Interviewer: An aspartate on a helix of our target, a DUF1090 family protein from Pseudomonas, pairs its negative charge with an arginine of the starting antibody Fv.

The target sequence is: MKRTALFFAAAVLASPAFAADDLCTVKMQQLDDNTNAMETLGSPLKEQVEEHKMMAEKARSAGNSEDCATHATKALELLMKTDSQVN

The starting heavy and light variable domains are: VH: DVQLQESGPGLVKPSQSLSLTCSVTGYSITGRSYWSWIRQFPGNKLEWMGYISYKGETYFNPSLKSRFSITRDTSKNQFFLKLNSVTTEDTATYYCTRENNVFKGMDFWGQGTSVTVSS VL: DIQLTQTTSSLSASLGDRVTISCRASQDISYRLNWYQQKPDGTVKLLIYYASNLQSGVPSRFTASGSGRDYSLAISNLEQEDIATYFCQQFPPNSWTFGGGTKLEIK

Co-folded model of the target and the binder:
Amino acid sequence: MKRTALFFAAAVLASPAFAADDLCTVKMQQLDDNTNAMETLGSPLKEQVEEHKMMAEKARSAGNSEDCATHATKALELLMKTDSQVN
Amino acid sequence: DVQLQESGPGLVKPSQSLSLTCSVTGYSITGRSYWSWIRQFPGNKLEWMGYISYKGETYFNPSLKSRFSITRDTSKNQFFLKLNSVTTEDTATYYCTRENNVFKGMDFWGQGTSVTVSS
Amino acid sequence: DIQLTQTTSSLSASLGDRVTISCRASQDISYRLNWYQQKPDGTVKLLIYYASNLQSGVPSRFTASGSGRDYSLAISNLEQEDIATYFCQQFPPNSWTFGGGTKLEIK
Repeated sequence: MKRTALFFAAAVLASPAFAADDLCTVKMQQLDDNTNAMETLGSPLKEQVEEHKMMAEKARSAGNSEDCATHATKALELLMKTDSQVN
Repeated sequence: DVQLQESGPGLVKPSQSLSLTCSVTGYSITGRSYWSWIRQFPGNKLEWMGYISYKGETYFNPSLKSRFSITRDTSKNQFFLKLNSVTTEDTATYYCTRENNVFKGMDFWGQGTSVTVSS
Repeated sequence: DIQLTQTTSSLSASLGDRVTISCRASQDISYRLNWYQQKPDGTVKLLIYYASNLQSGVPSRFTASGSGRDYSLAISNLEQEDIATYFCQQFPPNSWTFGGGTKLEIK
């Protein structure tokens, strides 16, 4: 594990889409900045947004940046839809 | 479709007050959004002046010495800027905008109204 | 007080080119940065919100990235309609501030 892992470090990186921070990180920061908006949601939308946020957090902890970004984006889409419908 | 339009005098004399109206159509100003005034000086510098929220709460740029107020009339779906004791340094194009509460971007802008402060 | 610096105030390019416009903040702003396009007639449009998100209705040839203090907007396959001034803008909790703008001309 220790010394042999160094042989493969560079090969783990895949595509030029590897910016300094990935989409998961940006979307999760955006969710964190919108805590108040999430707290004011009614059911069942509140539970849907919270579920997607929880799934994004779990995926990030597991190193699955694609699933993290997918769920974080879905949470934000649901939140944005509700905000635009307010009158 | 959301539209904003500024109106008001194009010329104001020094020491007088500047009053501008933003008329909003296609969306209620009591919807969950923030309604801002931004001005652009000669030479293109943009300055955020402040907002009035969907709840009627105001917040002003702390670097501006509170020479102005932002108010609204929900029955007309309008919000207003009043700037007191103007000087030639207040000469600018004034924009009204809607800020989306979630992504914090100004997604709708008026066309802008040019205001000159001159004797 | 956060300052945003767009070191390139004017940029000239040809149709079909790719250009990159930079914006540097005086401190870490954690992706809290938007990009706007101002046409010569004064009309303003949101292009990018929250560092890298493309606003609805904006062509996919506009992209943006960045983190910390350093952000950029890229425009591919330049078209005549891209003649404009481009502004970066950061938003609270830090403050509302704009960069000085980068004017794009197509020659």

How should we read this interface?

Designer: Every structure and outcome here is predicted, and none is measured. Numbering is sequential along each chain; antibody residues are marked heavy or light, and all others are the target's. Your aspartate is Asp33, which meets light Arg32 and light Tyr50. Nearby, heavy CDR3 reaches between Asn34 and a second helix bearing Met80 and Asp83. Each trial is compared with the reference, the best design so far.

Interviewer: The first trial changes heavy tyrosine 59 to lysine and light asparagine 53 to threonine. What happens?

Designer: Heavy Tyr59 has no lasting target contact, while light Asn53 hydrogen-bonds to Lys27. Predicted binding is improved, and this design becomes the reference. The new lysine stays off the target and the threonine only grazes Lys27, so the contacts do not explain the gain.

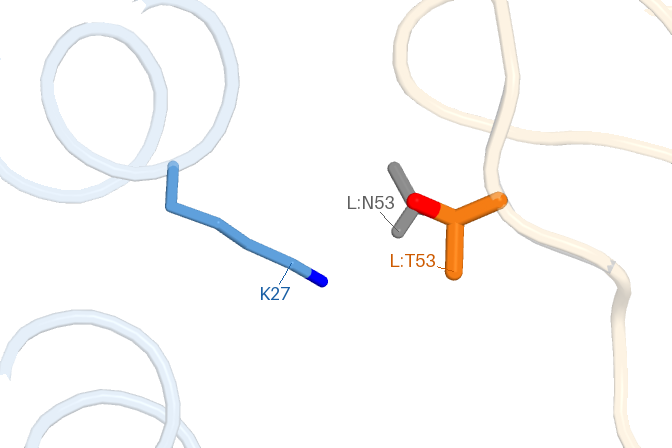
Light asparagine 53 to threonine near Lys27, with the old binder overlaid on the new pose, the old side chain gray, the new orange and the target blue. Each close-up shows one of several predicted models, with close polar atoms joined by dashes; the description keeps to bonds found in a majority of the models.

Interviewer: What about heavy asparagine 100 to histidine with light serine 30 to lysine?

Designer: Heavy Asn100 just reaches Asp83, and light Ser30 brushes Gln29. The pair is predicted to be beneficial and is carried forward. The histidine rests against Met80 and hydrogen-bonds to Asp83, while the lysine lies along Gln29. Both larger side chains plausibly close gaps, though their contributions cannot be separated.

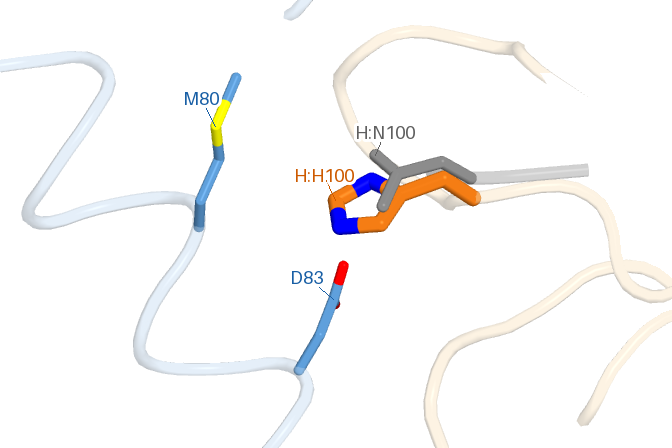
Heavy asparagine 100 to histidine, beside Met80 and Asp83.

Interviewer: And heavy asparagine 101 to glutamine, heavy phenylalanine 103 to methionine and light alanine 51 to valine?

Designer: Heavy Asn101 skims Asn34, Ala37 and Asp83, heavy Phe103 leans on Met80, and light Ala51 makes no steady contact. This design is expected to be a stronger binder and becomes the reference. The substituted positions keep much the same contacts, but new hydrogen bonds join the heavy Val102 backbone to Gln30 and heavy Lys104 to Asn34. Light Lys30 and light Tyr50 ease away from Gln29. Together, the substitutions may let heavy CDR3 seat better.

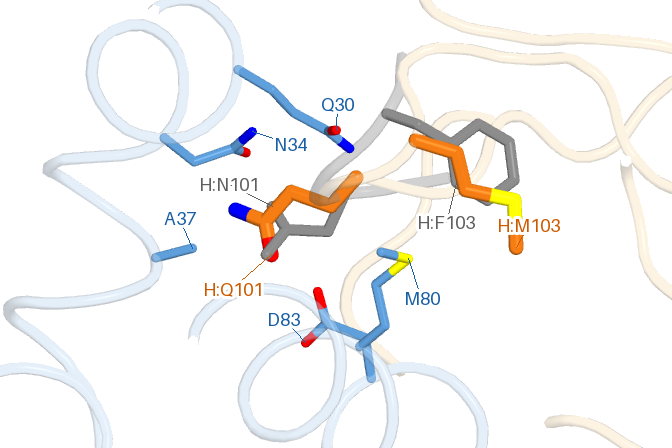
Heavy asparagine 101 to glutamine and heavy phenylalanine 103 to methionine, with Gln30, Asn34, Met80 and Asp83.

Interviewer: Next come heavy methionine 103 to phenylalanine, light lysine 30 to glycine and light valine 51 to alanine.

Designer: Heavy Met103 sits against Met80, light Lys30 now only grazes Gln29, and light Val51 has no steady partner. Predicted binding is greatly reduced. The phenylalanine still meets Met80, but both newly gained hydrogen bonds disappear. That suggests heavy Met103, light Val51 or both support the loop's fit, although the glycine could also contribute to the loss.

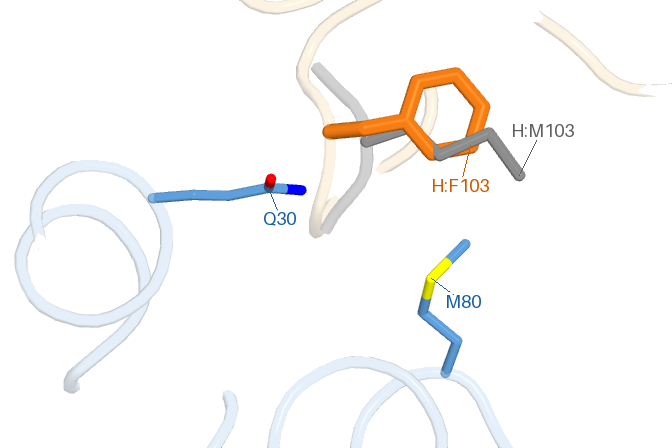
Heavy methionine 103 to phenylalanine, near Gln30 and Met80.

Interviewer: How does heavy methionine 103 to tyrosine fare with light tyrosine 50 to serine?

Designer: The methionine touches Met80; light Tyr50 covers Gln30 and Asp33 and hydrogen-bonds to the latter. The pair is predicted to destabilize the complex severely. Heavy Tyr103 keeps the Met80 contact, but the serine hardly reaches Val26 and Gln30, the pose shifts, and heavy Val102 loses its Gln30 bond. Serine is probably too short to replace the ring.

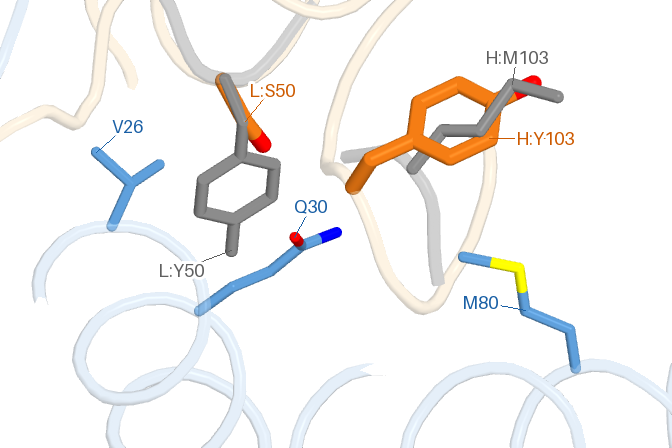
Light tyrosine 50 to serine and heavy methionine 103 to tyrosine near Val26, Gln30 and Met80, with the old binder overlaid on the new pose.

Interviewer: Take light tyrosine 31 to arginine and light serine 52 to glutamate.

Designer: Light Tyr31 spreads across Thr25, Val26 and Gln29, while light Ser52 brushes Leu23. The variant is expected to be a much weaker binder. The arginine retains only Val26, the glutamate finds no partner, and in the shifted pose heavy Val102 loses its backbone bonds to Gln30 and Asn34. A broad ring may suit this patch better than a flexible, charged chain.

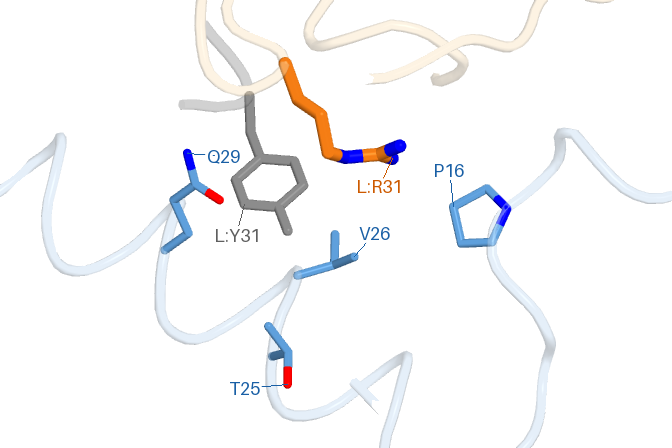
Light tyrosine 31 to arginine, facing Thr25, Val26 and Gln29.

Interviewer: What follows from heavy glycine 26 to tyrosine, heavy serine 28 to aspartate and heavy methionine 103 to valine?

Designer: The glycine skims Val86, the serine has no steady contact, and the methionine meets Met80. Predicted binding is essentially unchanged, so the reference stays. The valine also rests on Met80, and heavy His100 regains a hydrogen bond to Asp83. A smaller hydrophobic side chain seems acceptable at heavy 103, at least in this combination.

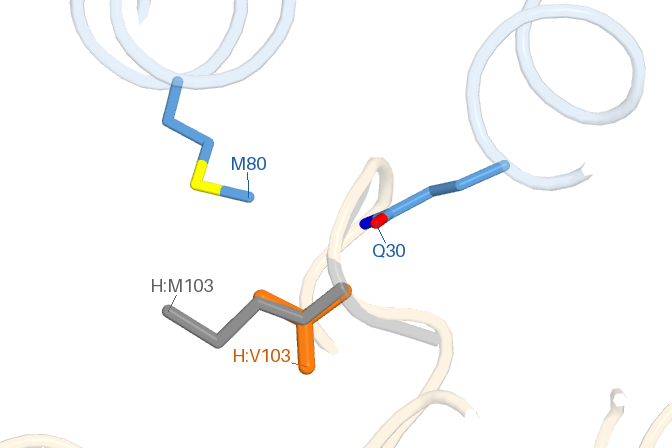
Heavy methionine 103 to valine, near Gln30 and Met80.

Interviewer: And heavy tyrosine 27 to tryptophan with heavy arginine 98 to glutamine?

Designer: Heavy Tyr27 hydrogen-bonds to the backbone of Asp83, a residue heavy Arg98 only brushes. The pair is predicted to be roughly neutral and is not kept. The tryptophan lies against Ser84 and the glutamine makes no lasting contact, so new packing may offset the lost bond.

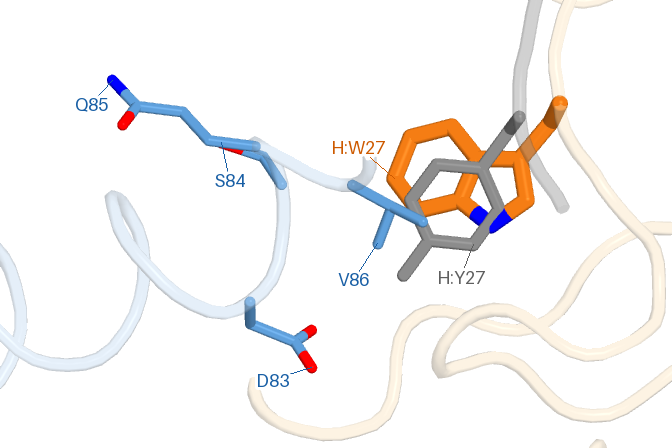
Heavy tyrosine 27 to tryptophan, alongside Asp83, Ser84, Gln85 and Val86.

Interviewer: Consider heavy histidine 100 to tryptophan, heavy glutamine 101 to asparagine and heavy lysine 104 to phenylalanine.

Designer: The histidine contacts Met80 and Asp83, the glutamine skims Asn34, Ala37 and Asp83, and the lysine hydrogen-bonds to Asn34. These substitutions are predicted to be strongly deleterious. Both new rings reach Met80 and the asparagine bonds to Asn34, but the pose moves, and heavy Val102 loses its backbone bonds and its packing against Asn34. The added bulk probably displaces the loop.

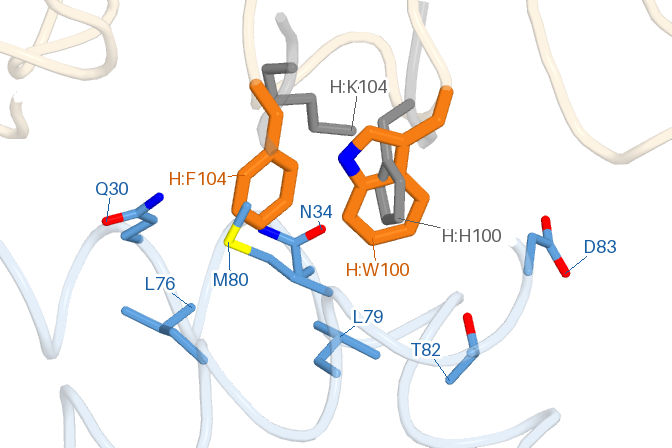
Heavy histidine 100 to tryptophan and heavy lysine 104 to phenylalanine, among Asn34, Leu79, Met80 and Asp83.

Interviewer: What of heavy serine 28 to arginine, heavy valine 102 to histidine and light tyrosine 31 to leucine?

Designer: The serine has no steady partner, the valine nestles among Asn34, Leu79 and Met80, and the tyrosine covers Thr25, Val26 and Gln29. Predicted binding is sharply reduced. The arginine grazes Asn87, the leucine keeps the tyrosine's partners, and the histidine adds a bond to Asp83. However, its backbone bond to Gln30 is gone, heavy Met103 leaves Met80, and heavy Lys104 loses its Asn34 bond. Histidine may be too large here.

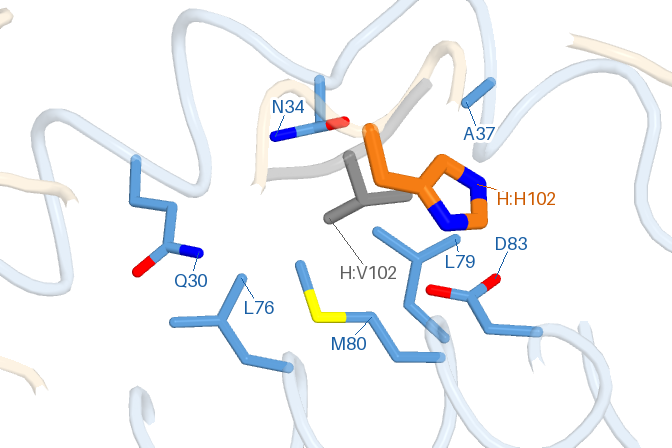
Heavy valine 102 to histidine, among Gln30, Asn34, Leu79, Met80 and Asp83.

Interviewer: Now light tyrosine 31 to phenylalanine, light tyrosine 50 to aspartate and light serine 52 to glycine?

Designer: The tyrosines line the helix from Thr25 to Asp33, and the serine just reaches Leu23. This is expected to be a far weaker binder. No reliable pose emerges, so new contacts cannot be assigned. One possibility is that the aspartate both removes ring packing and repels Asp33.

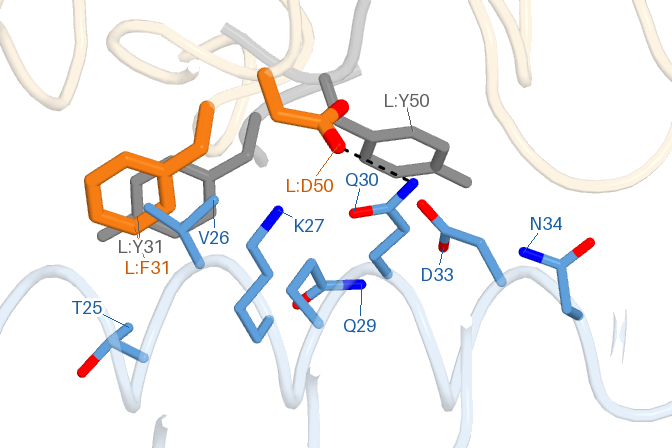
Light tyrosine 50 to aspartate and light tyrosine 31 to phenylalanine, with Val26, Gln29, Gln30 and Asp33.

Interviewer: How about heavy serine 28 to arginine with heavy glutamine 101 to glycine?

Designer: The serine lacks steady contacts, and the glutamine only brushes Asn34, Ala37 and Asp83. The pair is predicted to destabilize the complex greatly. The arginine settles against Asn87, while heavy CDR3 rearranges its contacts: heavy Val102 loses its backbone bonds, and heavy Met103 trades Met80 for Asp33 and Asn34. Glycine's flexibility may undo the loop's shape, though the arginine cannot be excluded as a cause.

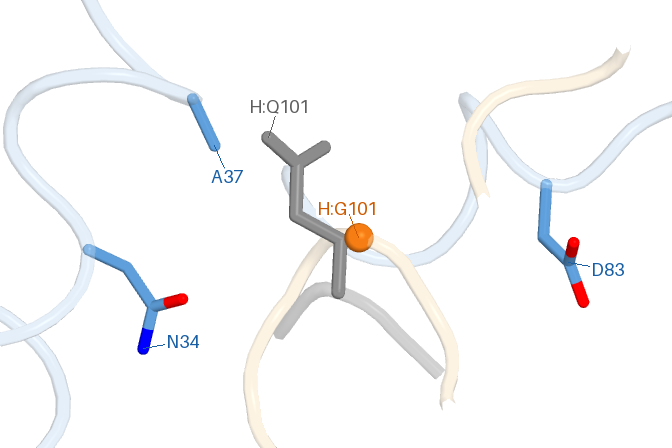
Heavy glutamine 101 to glycine, near Asn34, Ala37 and Asp83.

Interviewer: What happens with light tyrosine 50 to methionine and light threonine 53 to lysine?

Designer: The tyrosine lies over Gln30 and bonds to Asp33; in the current reference, the threonine bonds to Lys27. Predicted binding is much reduced. The methionine contacts Gln29 and Gln30 but has no hydroxyl for Asp33, and the lysine finds no partner, perhaps repelled by Lys27. Heavy CDR3 also loses hydrogen bonds.

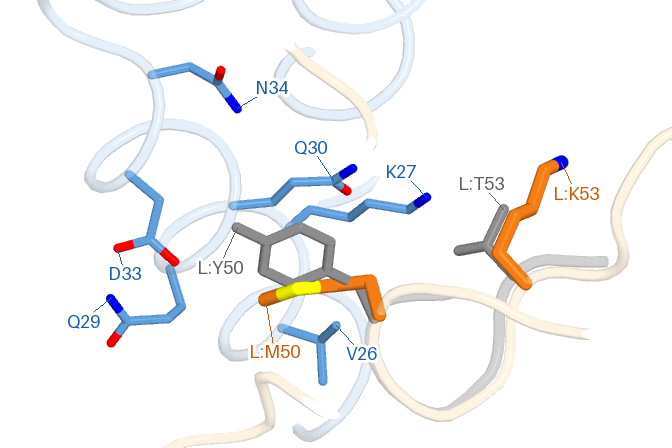
Light tyrosine 50 to methionine and light threonine 53 to lysine, facing Lys27, Gln29, Gln30 and Asp33.

Interviewer: And heavy serine 33 to glycine with light threonine 53 to asparagine?

Designer: Of these, only the threonine has a steady contact, its bond to Lys27. The combination is predicted to be deleterious. The asparagine keeps that bond, yet the pose shifts. The contacts offer no clear explanation, though the direction agrees with the first trial, where the design with light Thr53 also comes out ahead.

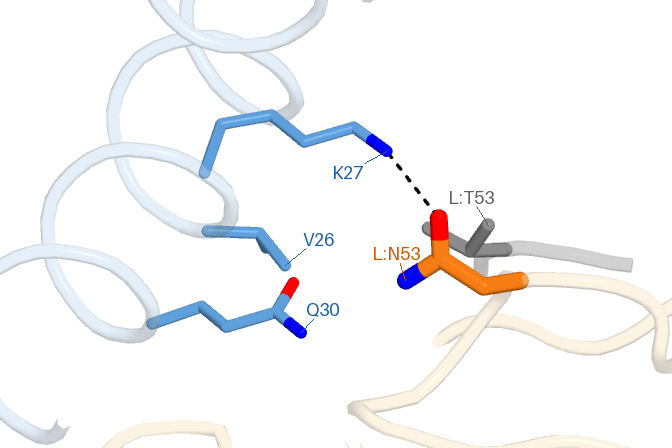
Light threonine 53 to asparagine, beside Val26, Lys27 and Gln30.

Interviewer: Consider light arginine 32 to tyrosine and light tyrosine 49 to arginine.

Designer: Light Arg32 forms the salt bridge with Asp33, and light Tyr49, a framework residue, rests on Met80. The result is expected to be a much weaker binder. Light Tyr32 touches Gln29 and hydrogen-bonds to Asp33, light Arg49 has no steady contact, and the pose moves. Losing either the charge pair or the cover over Met80 could be responsible.

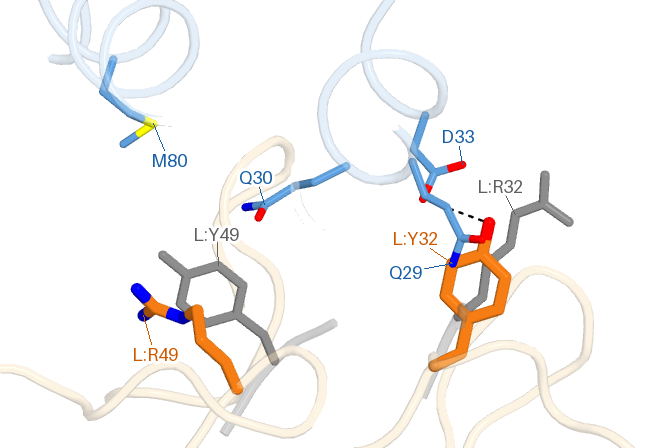
Light arginine 32 to tyrosine and light tyrosine 49 to arginine, with Gln29, Asp33 and Met80.

Interviewer: What about light tyrosine 31 to leucine with light arginine 32 to tyrosine?

Designer: The original tyrosine spans Thr25, Val26 and Gln29, and the arginine pairs with Asp33. These substitutions are predicted to be highly deleterious. The leucine only skims Thr25 and Val26, while the new tyrosine bonds to Gln29 and Asp33. Neutral hydrogen bonds may not replace the salt bridge, though the thinner packing could matter too.

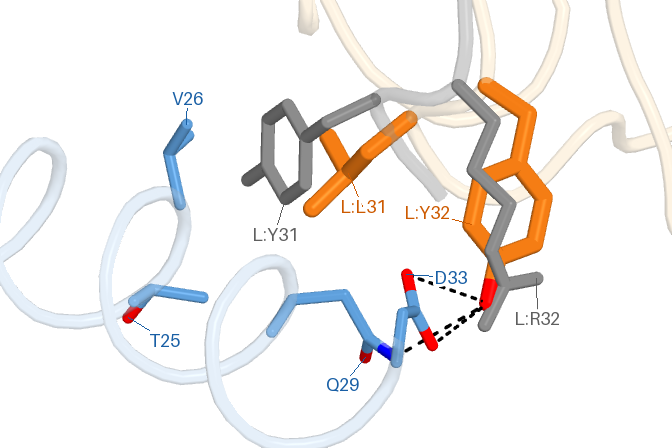
Light tyrosine 31 to leucine and light arginine 32 to tyrosine, along Thr25, Val26, Gln29 and Asp33.

Interviewer: And light arginine 32 to asparagine with light tyrosine 49 to leucine?

Designer: The original residues engage Asp33 and Met80, respectively. Predicted binding is reduced by a wide margin, and the pose is too uncertain to describe. Both replacements are shorter and asparagine is uncharged, so the antibody plausibly loses its hold on both helices.

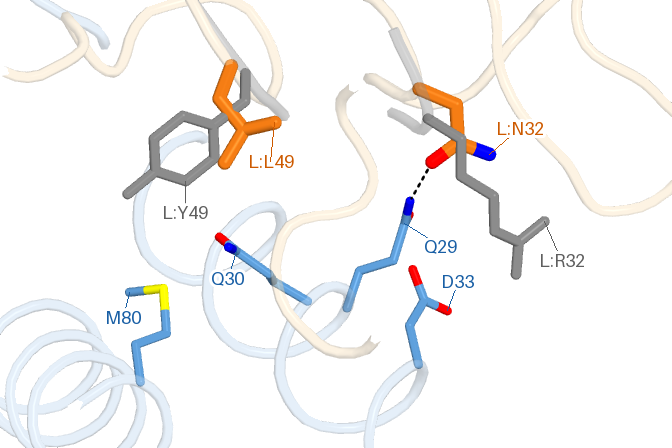
Light arginine 32 to asparagine and light tyrosine 49 to leucine, with Asp33 and Met80.

Interviewer: How does heavy methionine 103 to leucine fare with light tyrosine 49 to aspartate?

Designer: Both original residues press against Met80. The pair is predicted to destabilize the complex. The leucine instead meets Asp33 and bonds to Asn34 through its backbone, while the aspartate only grazes Gln30. Heavy His100 gains a bond to Asp83, but heavy Lys104 loses its bond to Asn34. Uncovering the hydrophobic Met80 is a likely cost.

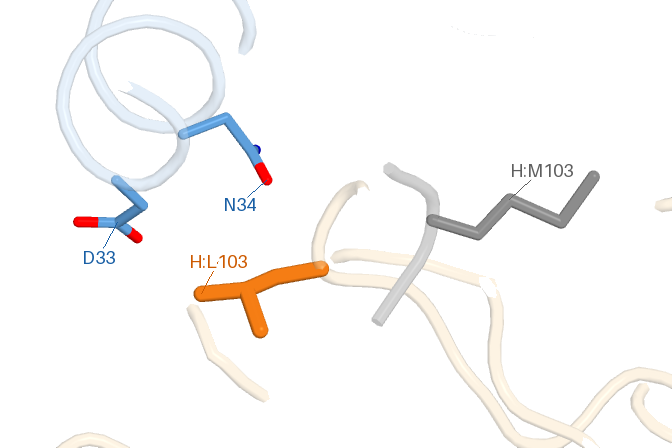
Heavy methionine 103 to leucine near Asp33 and Asn34, with the old binder overlaid on the new pose.

Interviewer: Which design is best overall?

Designer: The reference from the third trial, which has a confidently predicted interface and is expected to be a far stronger binder than the start. It carries Lys59, His100, Gln101 and Met103 in the heavy chain, and Lys30, Val51 and Thr53 in the light.

Its sequence is: VH: DVQLQESGPGLVKPSQSLSLTCSVTGYSITGRSYWSWIRQFPGNKLEWMGYISYKGETKFNPSLKSRFSITRDTSKNQFFLKLNSVTTEDTATYYCTREHQVMKGMDFWGQGTSVTVSS VL: DIQLTQTTSSLSASLGDRVTISCRASQDIKYRLNWYQQKPDGTVKLLIYYVSTLQSGVPSRFTASGSGRDYSLAISNLEQEDIATYFCQQFPPNSWTFGGGTKLEIK

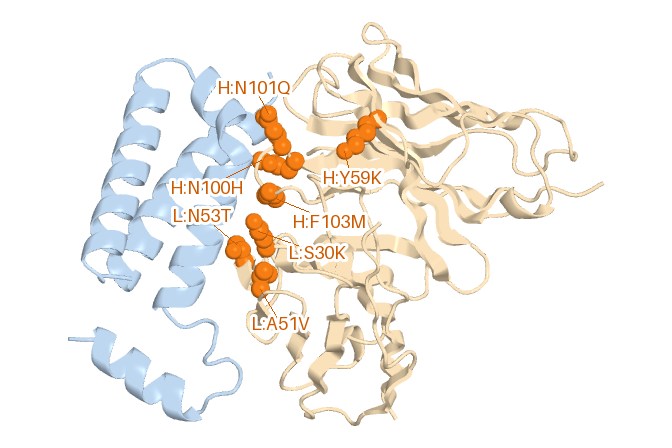
The whole final complex, with the target pale blue, the binder pale orange and side chains that differ from the start as orange spheres.

Interviewer: So what does this target want from a binder?

Designer: Every trial combines substitutions, so preferences at single positions are inferences. Along the Asp33 helix, the predictions favor a positive charge at light 32 and a tyrosine at light 50, both engaging that aspartate. They also favor a tyrosine at light 31 over Thr25, Val26 and Gln29, and a small polar threonine at light 53 beside Lys27.

Around Met80, they favor light Tyr49, heavy His100 and a modest hydrophobic side chain, such as methionine or valine, at heavy 103. Compact heavy Val102 fits between the helices with its backbone bonded to Gln30 and Asn34, while heavy Lys104 also bonds to Asn34. At the edges, heavy Arg32 holds Thr40, and heavy 27 appears to accept tyrosine or tryptophan.

The predictions disfavor extra bulk or glycine in this stretch of heavy CDR3, like charges facing Asp33 or Lys27, and stripping the cover from Met80, even when new contacts appear in exchange.